# Reshaping a nanobody against a Flavobacteriaceae RNA-binding protein

The target is an RNA-binding protein from a Flavobacteriaceae bacterium, or possibly one domain of it: MRADLILWNLRYFKSRTLASQACKNGRIKVLGKSIKPSKEIFIGDKIFINKDQILKDITILKLPKNRIGAKIIDLYRKEEGVINKSNNINIKNISIKRTKGSGRPTKKERREIDKYSVK

The starting binder is a 126-residue nanobody: QVQLVESGGGLVQAGGSLRLSCAVSGRIDSAADMGWFRQAPGKEREFVATIAGVWDLELYADSVKGRFTISRDTAKNMVFLQMNSLKIEDTALYYCAVARIPGFGRMIRPEAMDYWGQGTQVTVSS

A model of the two together, with the target as the first chain:
């Protein structure tokens, strides 16, 4: 499945055009390399996403054939790590939520990083 | 096949500075995560500082933030740790480590590292 399509289907971008532009601008990486919007993505692939000062790495669990609803998106990918670089707050205080979201679809990625700084 | 050799440890007074070096032999991808961990006597190995291969992000443990600076020279396969304003609590065996599979959530975890050096001792005296 094309990278730009999967990023749009997983709701990382508001349009496929924005997802395609993110690929072209080097804001999407696989295996440390910037990828073309047409790059084929498989189950098990890890994708690095740089959007709006938020950096994520995700693992693909299932291929989304359409735009996935926010409530079930965790069935299709796992957010392995999240780093928020926005503003001066994030240089010294990476906000990592450690709380288990029992029965609640939450941003679980923040539990994987304790209080660490980003430069 | 991949070997890590730390150097630059030693005895230093509190408030002093040391610079640790780690030479990496063998081939590692530029996307690999690299960093420093430490182990004080009777304690578990803990995260100090790591550079992500992806976008060169630097992460620091809260206990060293503002005092330590990690850097690397990709062309020479070297990683460095500049340690300033050293405290007695910084006394430990310092290890260089590499994770071949990059990951923001993994780069702070000792169990995610694939290669380790033998360590260099840092002793901070009052």
């Amino acid at each position: 499945m094309r990278a730009d399509l999967i990023l749009w289907n997983l709701r990382y971008f508001k349009s496929r055009t924005l997802a395609s532009q993110a690929c072209k601008n080097g804001r999407i990486k696989v295996l440390g390399k910037s990828i073309k919007p047409s790059k084929e993505i498989f189950i098990g692939d890890k994708i690095f996403i740089n959007k709006d000062q938020i950096l994520k790495d995700i693992t693909i669990l299932k291929l989304p054939k359409n735009r996935i609803g926010a409530k079930i998106i965790d069935l299709y990918r796992k957010e392995e790590g999240v780093i928020n670089k926005s503003n001066n707050i994030n240089i010294k205080n990476i906000s990592i939520k450690r709380t288990k979201g029992s029965g609640r679809p939450t941003k679980k990625e923040r539990r994987e990083i304790d209080k660490y700084s980003v430069k | 096949q991949v070997q890590l050799v730390e150097s630059g440890g030693g005895l230093v007074q509190a408030g002093g500075s040391l610079r640790l070096s780690c030479a990496v032999s063998g081939r590692i991808d530029s996307a690999a995560d690299m960093g420093w961990f430490r182990q004080a006597p009777g304690k578990e190995r803990e995260f100090v500082a790591t550079i992500a291969g992806v976008w060169d992000l630097e992460l620091y443990a809260d206990s060293v933030k503002g005092r330590f600076t990690i850097s690397r020279d990709t062309a020479k396969n070297m990683v460095f740790l500049q340690m300033n304003s050293l405290k007695i609590e910084d006394t430990a065996l310092y290890y260089c480590a590499v994770a071949r599979i990059p990951g923001f959530g993994r780069m702070i975890r000792p169990e995610a590292m694939d290669y380790w050096g033998q360590g260099t001792q840092v002793t901070v005296s009052s």

In the starting model, the nanobody's CDR2 and CDR3 loops meet target strands carrying F48, I49, N50, L55, K56, D57 and I83, next to a target loop bearing R27 and K29. Framework and loop residues also reach the target's C-terminal stretch, from I113 to K119. Residues are numbered sequentially along each chain, without an antibody numbering scheme.

All structures and outcomes here are computed, not measured. Each step makes one or more replacements in the baseline, the best design up to that point, and is compared with it.

## 1. Position 58

Is the variant with E to N at position 58 expected to bind the target worse? Yes, worse.

In CDR2, E58 lies against target K119, forming a salt bridge and a hydrogen bond between the two backbones. Asparagine could keep the backbone bond, but it is shorter and uncharged, so losing the salt bridge is a plausible cost. The variant has no reliable placement in which to check this, and E58 stays.

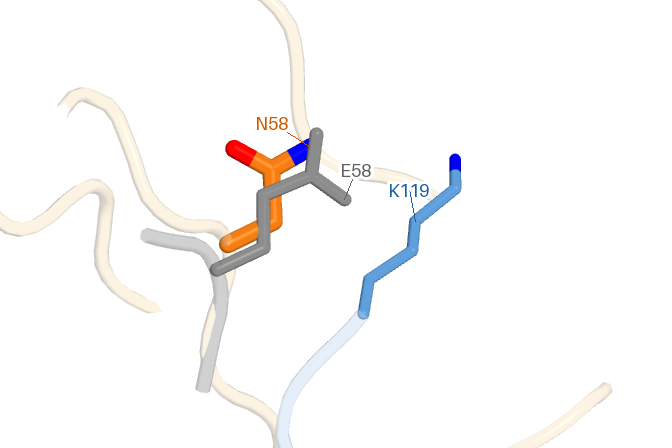
E to N at position 58 near target K119, overlaid on the baseline pose, with the old side chain gray, the new one orange and target residues blue. Each close-up shows one of several predicted models, with close polar atoms joined by dashes; the discussion ignores those that don't recur across predictions.

## 2. Positions 55 and 108

Take W to D at position 55 with I to L at position 108: does predicted binding drop? Yes, sharply.

The binder's W55, in CDR2, spreads across target R27, K29, F48, I49, N50 and L55, while I108 in CDR3 rests on target I113 and Y116. The new contacts are too uncertain to read. Trading a broad ring for a small, charged aspartate is the likelier culprit, even with basic residues nearby, but the pair cannot be separated. Neither is kept.

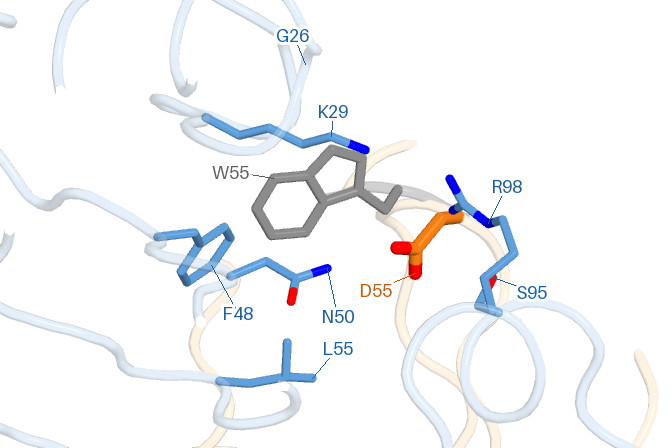
W to D at position 55, with target residues including K29, F48, N50 and L55.

## 3. Positions 57 and 103

True or false: with L to K at position 57 and G to N at position 103, predicted binding stays about the same? False; it is far worse.

The binder's L57, in CDR2, sits on hydrophobic target L55 and I83. G103 in CDR3 only grazes target K46, F48 and D57. Lysine may bring an unwelcome charge to a greasy patch, and asparagine may restrict a loop that relies on glycine's flexibility. With no dependable model of the complex, either could be responsible. Both are dropped.

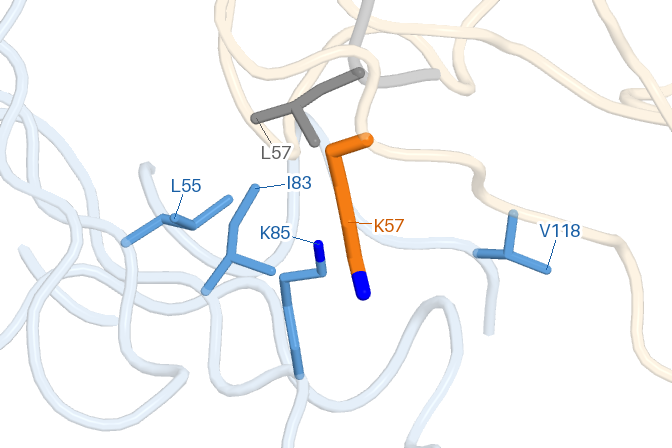
L to K at position 57, with target L55, I83, K85 and V118.

## 4. Position 59

Does L to E at position 59 bring about stronger predicted binding? No, it weakens greatly.

L59 in CDR2 nestles against target I83 and V118, and the glutamate variant finds no convincing way to sit on the target. Neither hydrophobic neighbor can compensate a negative charge, which may explain the loss. The baseline is unchanged.

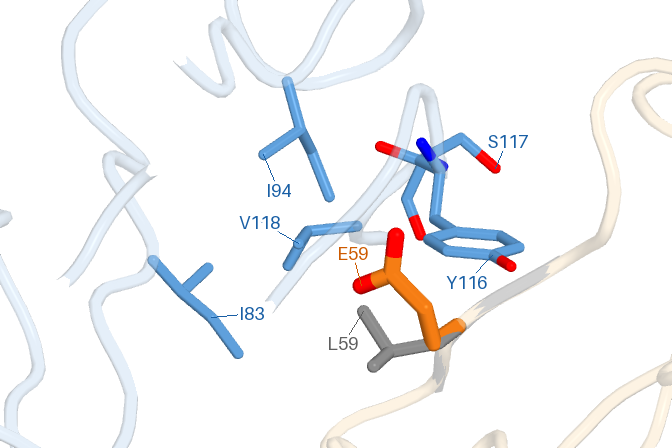
L to E at position 59, overlaid on the baseline pose, with target residues including I83 and V118.

## 5. Positions 57 and 59

Do L to P at position 57 and L to Y at position 59 reduce predicted binding? Yes, by a wide margin.

These two leucines flank target I83, with position 57 also reaching target L55 and position 59 reaching V118. Proline constrains the backbone and removes a hydrogen-bond donor, while tyrosine needs more room than leucine. Either might upset CDR2, but the variant's position is unresolved and the blame is shared. Both leucines remain.

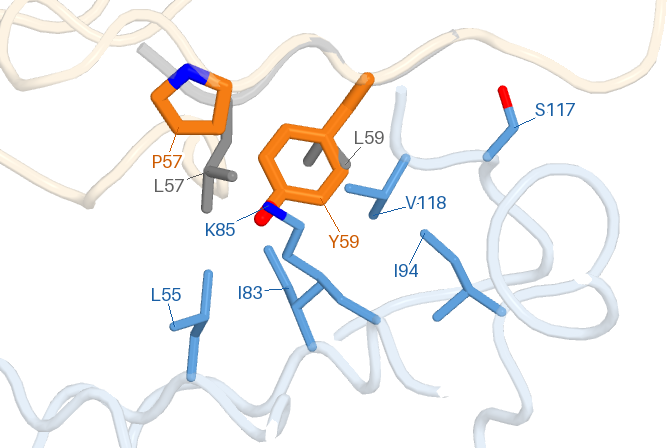
L to P at position 57 and L to Y at position 59, overlaid on the baseline pose, with target residues including L55, I83 and V118.

## 6. Position 57

Is the variant with L to F at position 57 expected to bind worse? No, better.

Phenylalanine keeps leucine's contacts with target L55 and I83 and adds K85. Its larger, flat surface probably covers more of the hydrophobic patch, and lysine's long carbon chain can be a good partner for a ring. The nanobody also shifts on the target, so the gain may not be purely local. F57 joins the baseline.

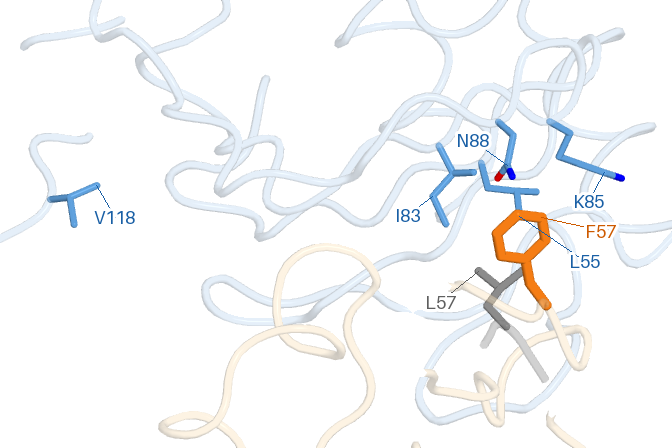
L to F at position 57, with target residues including L55, I83 and K85.

## 7. Positions 55 and 108

Consider W to F at position 55 with I to T at position 108: does predicted binding fall? No, it climbs.

F55 holds on to target R27, K29, F48, I49 and N50, giving up only tryptophan's contact with target L55. Next door, the binder's V54 gains a contact with K29. I108, which rests on target I91 in the shifted pose, becomes a threonine with no consistent partner.

A smaller ring may let CDR2 settle more comfortably, though neither replacement is tested alone. Both enter the baseline.

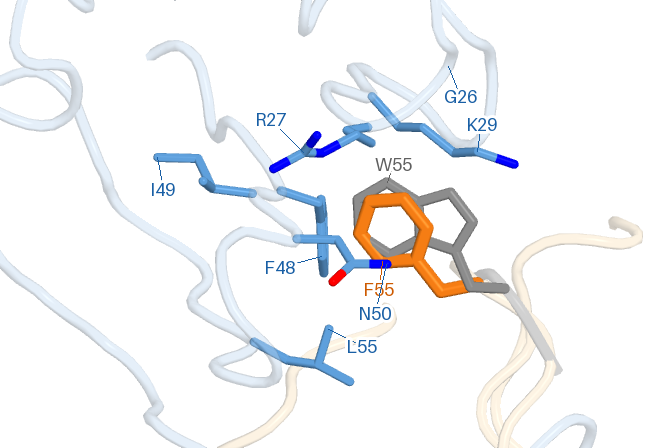
W to F at position 55, with the old binder overlaid on the new pose and target residues including R27, K29, F48, I49 and N50.

## 8. Positions 54 and 59

True or false: V to I at position 54 together with L to F at position 59 leaves predicted binding about equal? False; it is much worse.

V54 in CDR2 sits against target K29 and F48, while L59 now only brushes target I83 and N88. Both replacements add hydrophobic bulk, and the variant cannot be placed with confidence. This step alone does not show which one matters, and neither is retained.

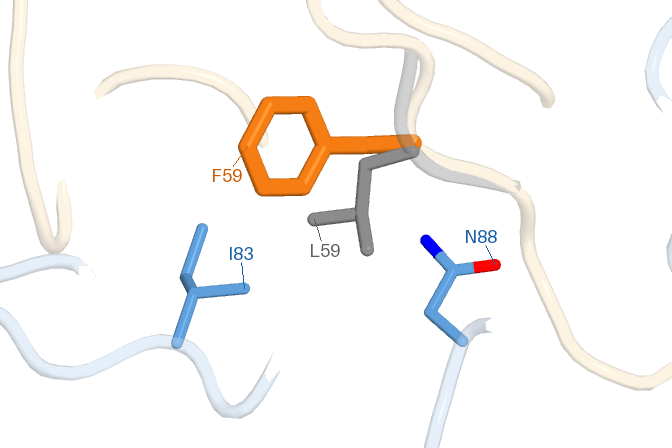
L to F at position 59, overlaid on the baseline pose, with target I83 and N88.

## 9. Position 59

Does L to F at position 59, on its own, strengthen predicted binding? No, it weakens it severely.

Leucine's light contact with target I83 and N88 might suggest room for a ring, yet the variant has no trustworthy bound arrangement. The old contacts do not explain so large a loss. Perhaps leucine supports the shape of CDR2 or the fit of its neighbors. It stays.

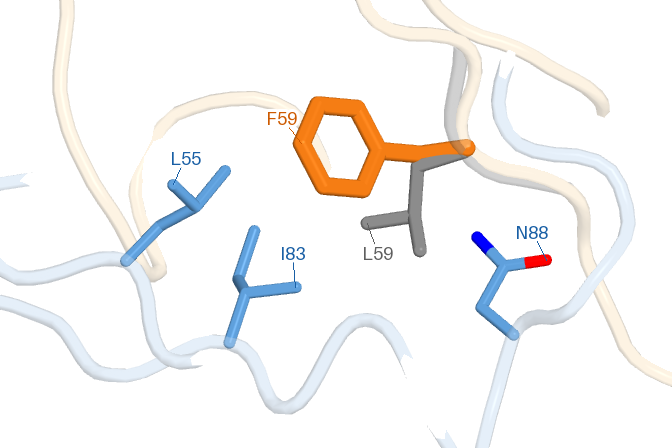
L to F at position 59, overlaid on the baseline pose, with target L55, I83 and N88.

## 10. Position 54

Does V to I at position 54, on its own, reduce predicted binding? Yes, drastically.

Isoleucine is just one methylene larger than valine, but the model no longer settles on a placement. Valine's fit against target K29 and F48 may leave no spare room. Each replacement from step 8 is thus damaging by itself, and V54 is retained.

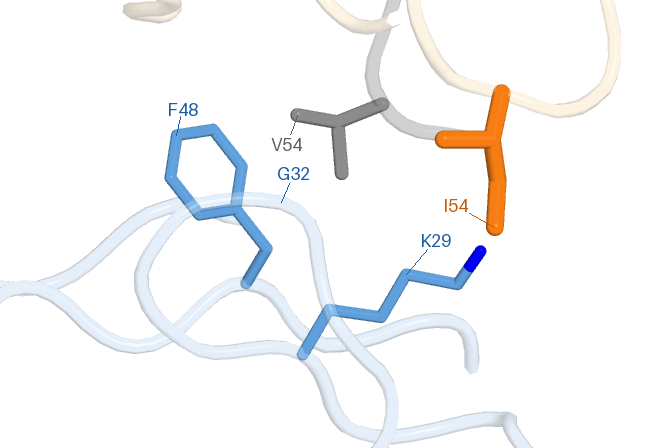
V to I at position 54, overlaid on the baseline pose, with target K29, G32 and F48.

## 11. Positions 31 and 107

Is the variant with A to S at position 31 and M to L at position 107 expected to bind worse? No, better.

Both positions are peripheral before and after: 31, in CDR1, skims target G32, and 107, in CDR3, skims target I83. Their own contacts therefore do not explain the gain. The nanobody shifts again, and its F57 picks up target N88. Serine's hydroxyl or leucine's less flexible side chain may adjust the loops indirectly. The two are carried forward together.

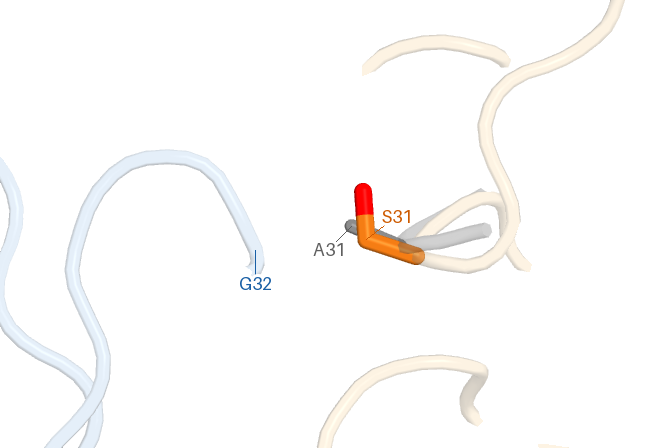
A to S at position 31, with the old binder overlaid on the new pose, beside target G32.

## 12. Position 59

Try L to F at position 59 on this baseline: does predicted binding drop? Yes, steeply.

L59 now makes only glancing contact with target N88, and phenylalanine again leaves the binding geometry uncertain. The preference for leucine survives the shift, which hints at a role beyond direct contact. The replacement is discarded.

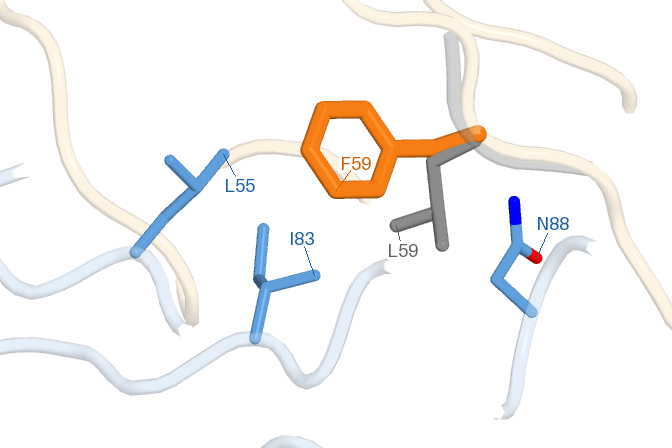
L to F at position 59, overlaid on the baseline pose, with target L55, I83 and N88.

## 13. Positions 54 and 105

True or false: V to I at position 54 with G to N at position 105 is predicted to bind about as well as the baseline? False; it does far worse.

V54 still rests on target K29 and F48, and G105 in CDR3 passes lightly by target D57, E80 and G81. No credible complex emerges. Asparagine could crowd the loop, but isoleucine was enough for a large loss in step 10, so little can be concluded about position 105. Neither is adopted.

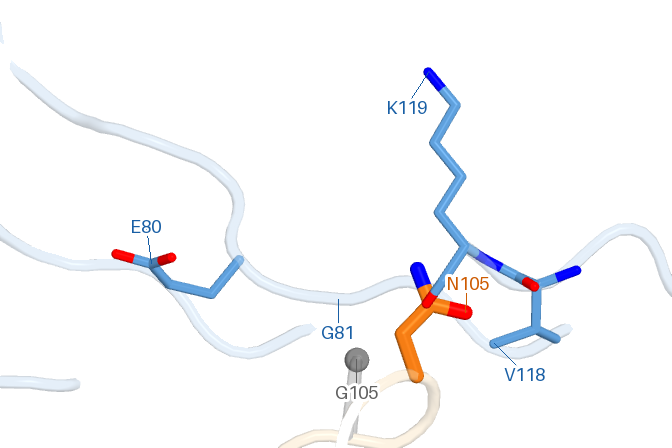
G to N at position 105, overlaid on the baseline pose, with target residues including E80 and G81.

## 14. Positions 54 and 57

Do V to I at position 54 and F to L at position 57 give stronger predicted binding? No, much weaker.

The pair enlarges the residue facing target K29 and F48 and shrinks the one spanning target L55, I83, K85 and N88. The new contacts cannot be determined, but less bulk at 57 evidently does not rescue more at 54. The baseline stands.

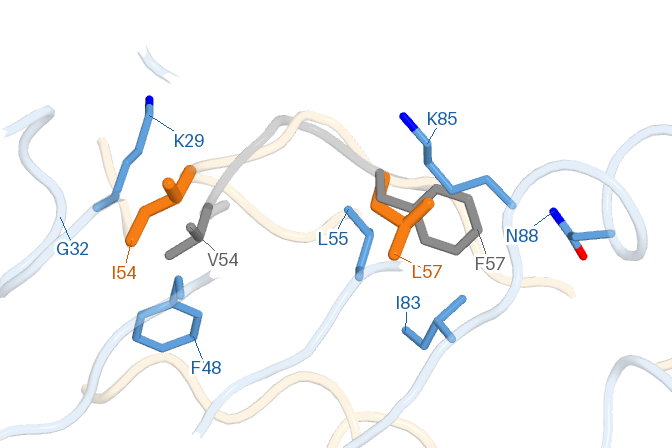
V to I at position 54 and F to L at position 57, overlaid on the baseline pose, with target residues including K29, F48, L55, I83, K85 and N88.

## 15. Position 54

Does V to I at position 54 alone reduce predicted binding on this baseline? Yes, heavily.

Valine's contacts with target K29 and F48 again give way to an ill-defined complex. Seeing this on two baselines supports the inference of a tight size limit, and valine stays.

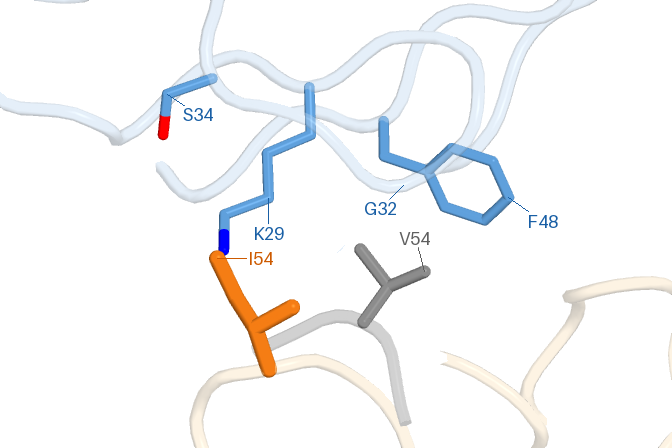
V to I at position 54, overlaid on the baseline pose, with target K29, G32, S34 and F48.

## 16. Positions 57 and 59

Is the variant with F to L at position 57 and L to F at position 59 expected to bind worse? Yes, far worse.

The ring moves two places along CDR2, and the nanobody shifts. The binder's L57 keeps only target L55, losing I83, K85 and N88. F59 lands on target I83, where leucine only grazed N88. That contact apparently cannot make up for the losses, although F59 is also harmful alone. The swap is not kept.

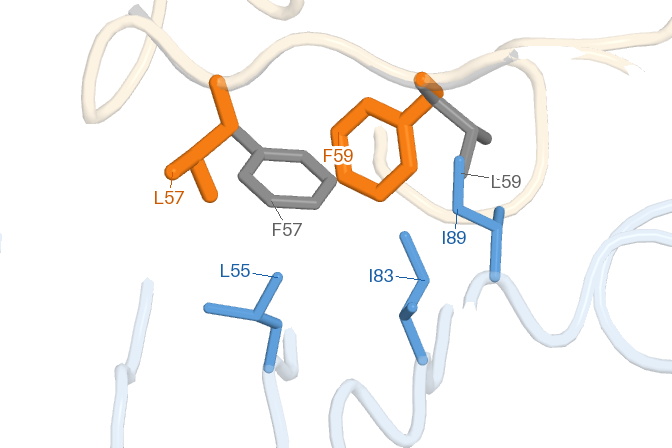
F to L at position 57 and L to F at position 59, with the old binder overlaid on the new pose and target L55, I83 and I89.

## The resulting design

The best design comes from step 11 and carries S31, F55, F57, L107 and T108: QVQLVESGGGLVQAGGSLRLSCAVSGRIDSSADMGWFRQAPGKEREFVATIAGVFDFELYADSVKGRFTISRDTAKNMVFLQMNSLKIEDTALYYCAVARIPGFGRLTRPEAMDYWGQGTQVTVSS

It is predicted to bind far better than the starting nanobody, with moderate confidence in the modelled interface.

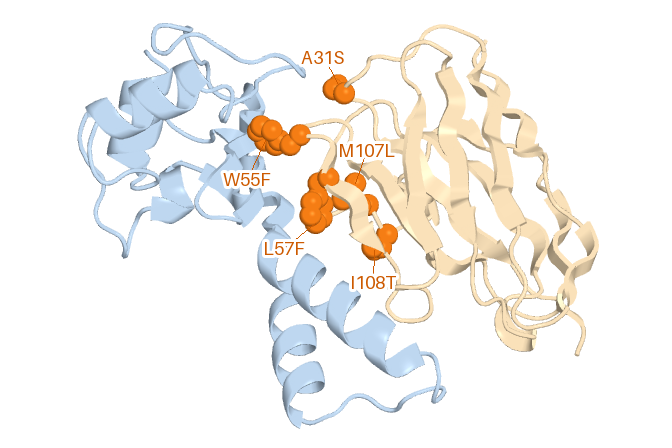
The final complex, with the target pale blue, the binder pale orange and side chains that differ from the start as orange spheres.

## What this target wants

The predictions favor a compact hydrophobic and aromatic surface on the target's strands. In the binder's CDR2, that means valine at 54 against target K29 and F48, phenylalanine at 55 across R27, K29 and F48 to N50, and phenylalanine at 57 over L55, I83, K85 and N88. Of the retained replacements, only F57 shows its benefit in isolation.

In CDR3, P102 and F104 both rest on target F48, and their backbones hydrogen-bond to target K46 and D57, respectively. F104 also covers target L55, K56, G81 and I83. Neither position is varied, so their importance is inferred from contacts. At the edge, the binder's E58 makes a backbone hydrogen bond to target N88 and its K65 lies on target I91. Binder R106 sits near target K46, a possible repulsion that remains untested.

The predictions argue against isoleucine at 54, against glutamate or a ring at 59 and, in the starting pose, against asparagine at 58. Charge at 55 or 57, proline at 57 and asparagine at 103 or 105 appear only in unfavorable pairs, so those warnings are weaker. Extra hydrophobic bulk is favored selectively: the same leucine-to-phenylalanine replacement is predicted to strengthen binding at 57 and to weaken it greatly at 59.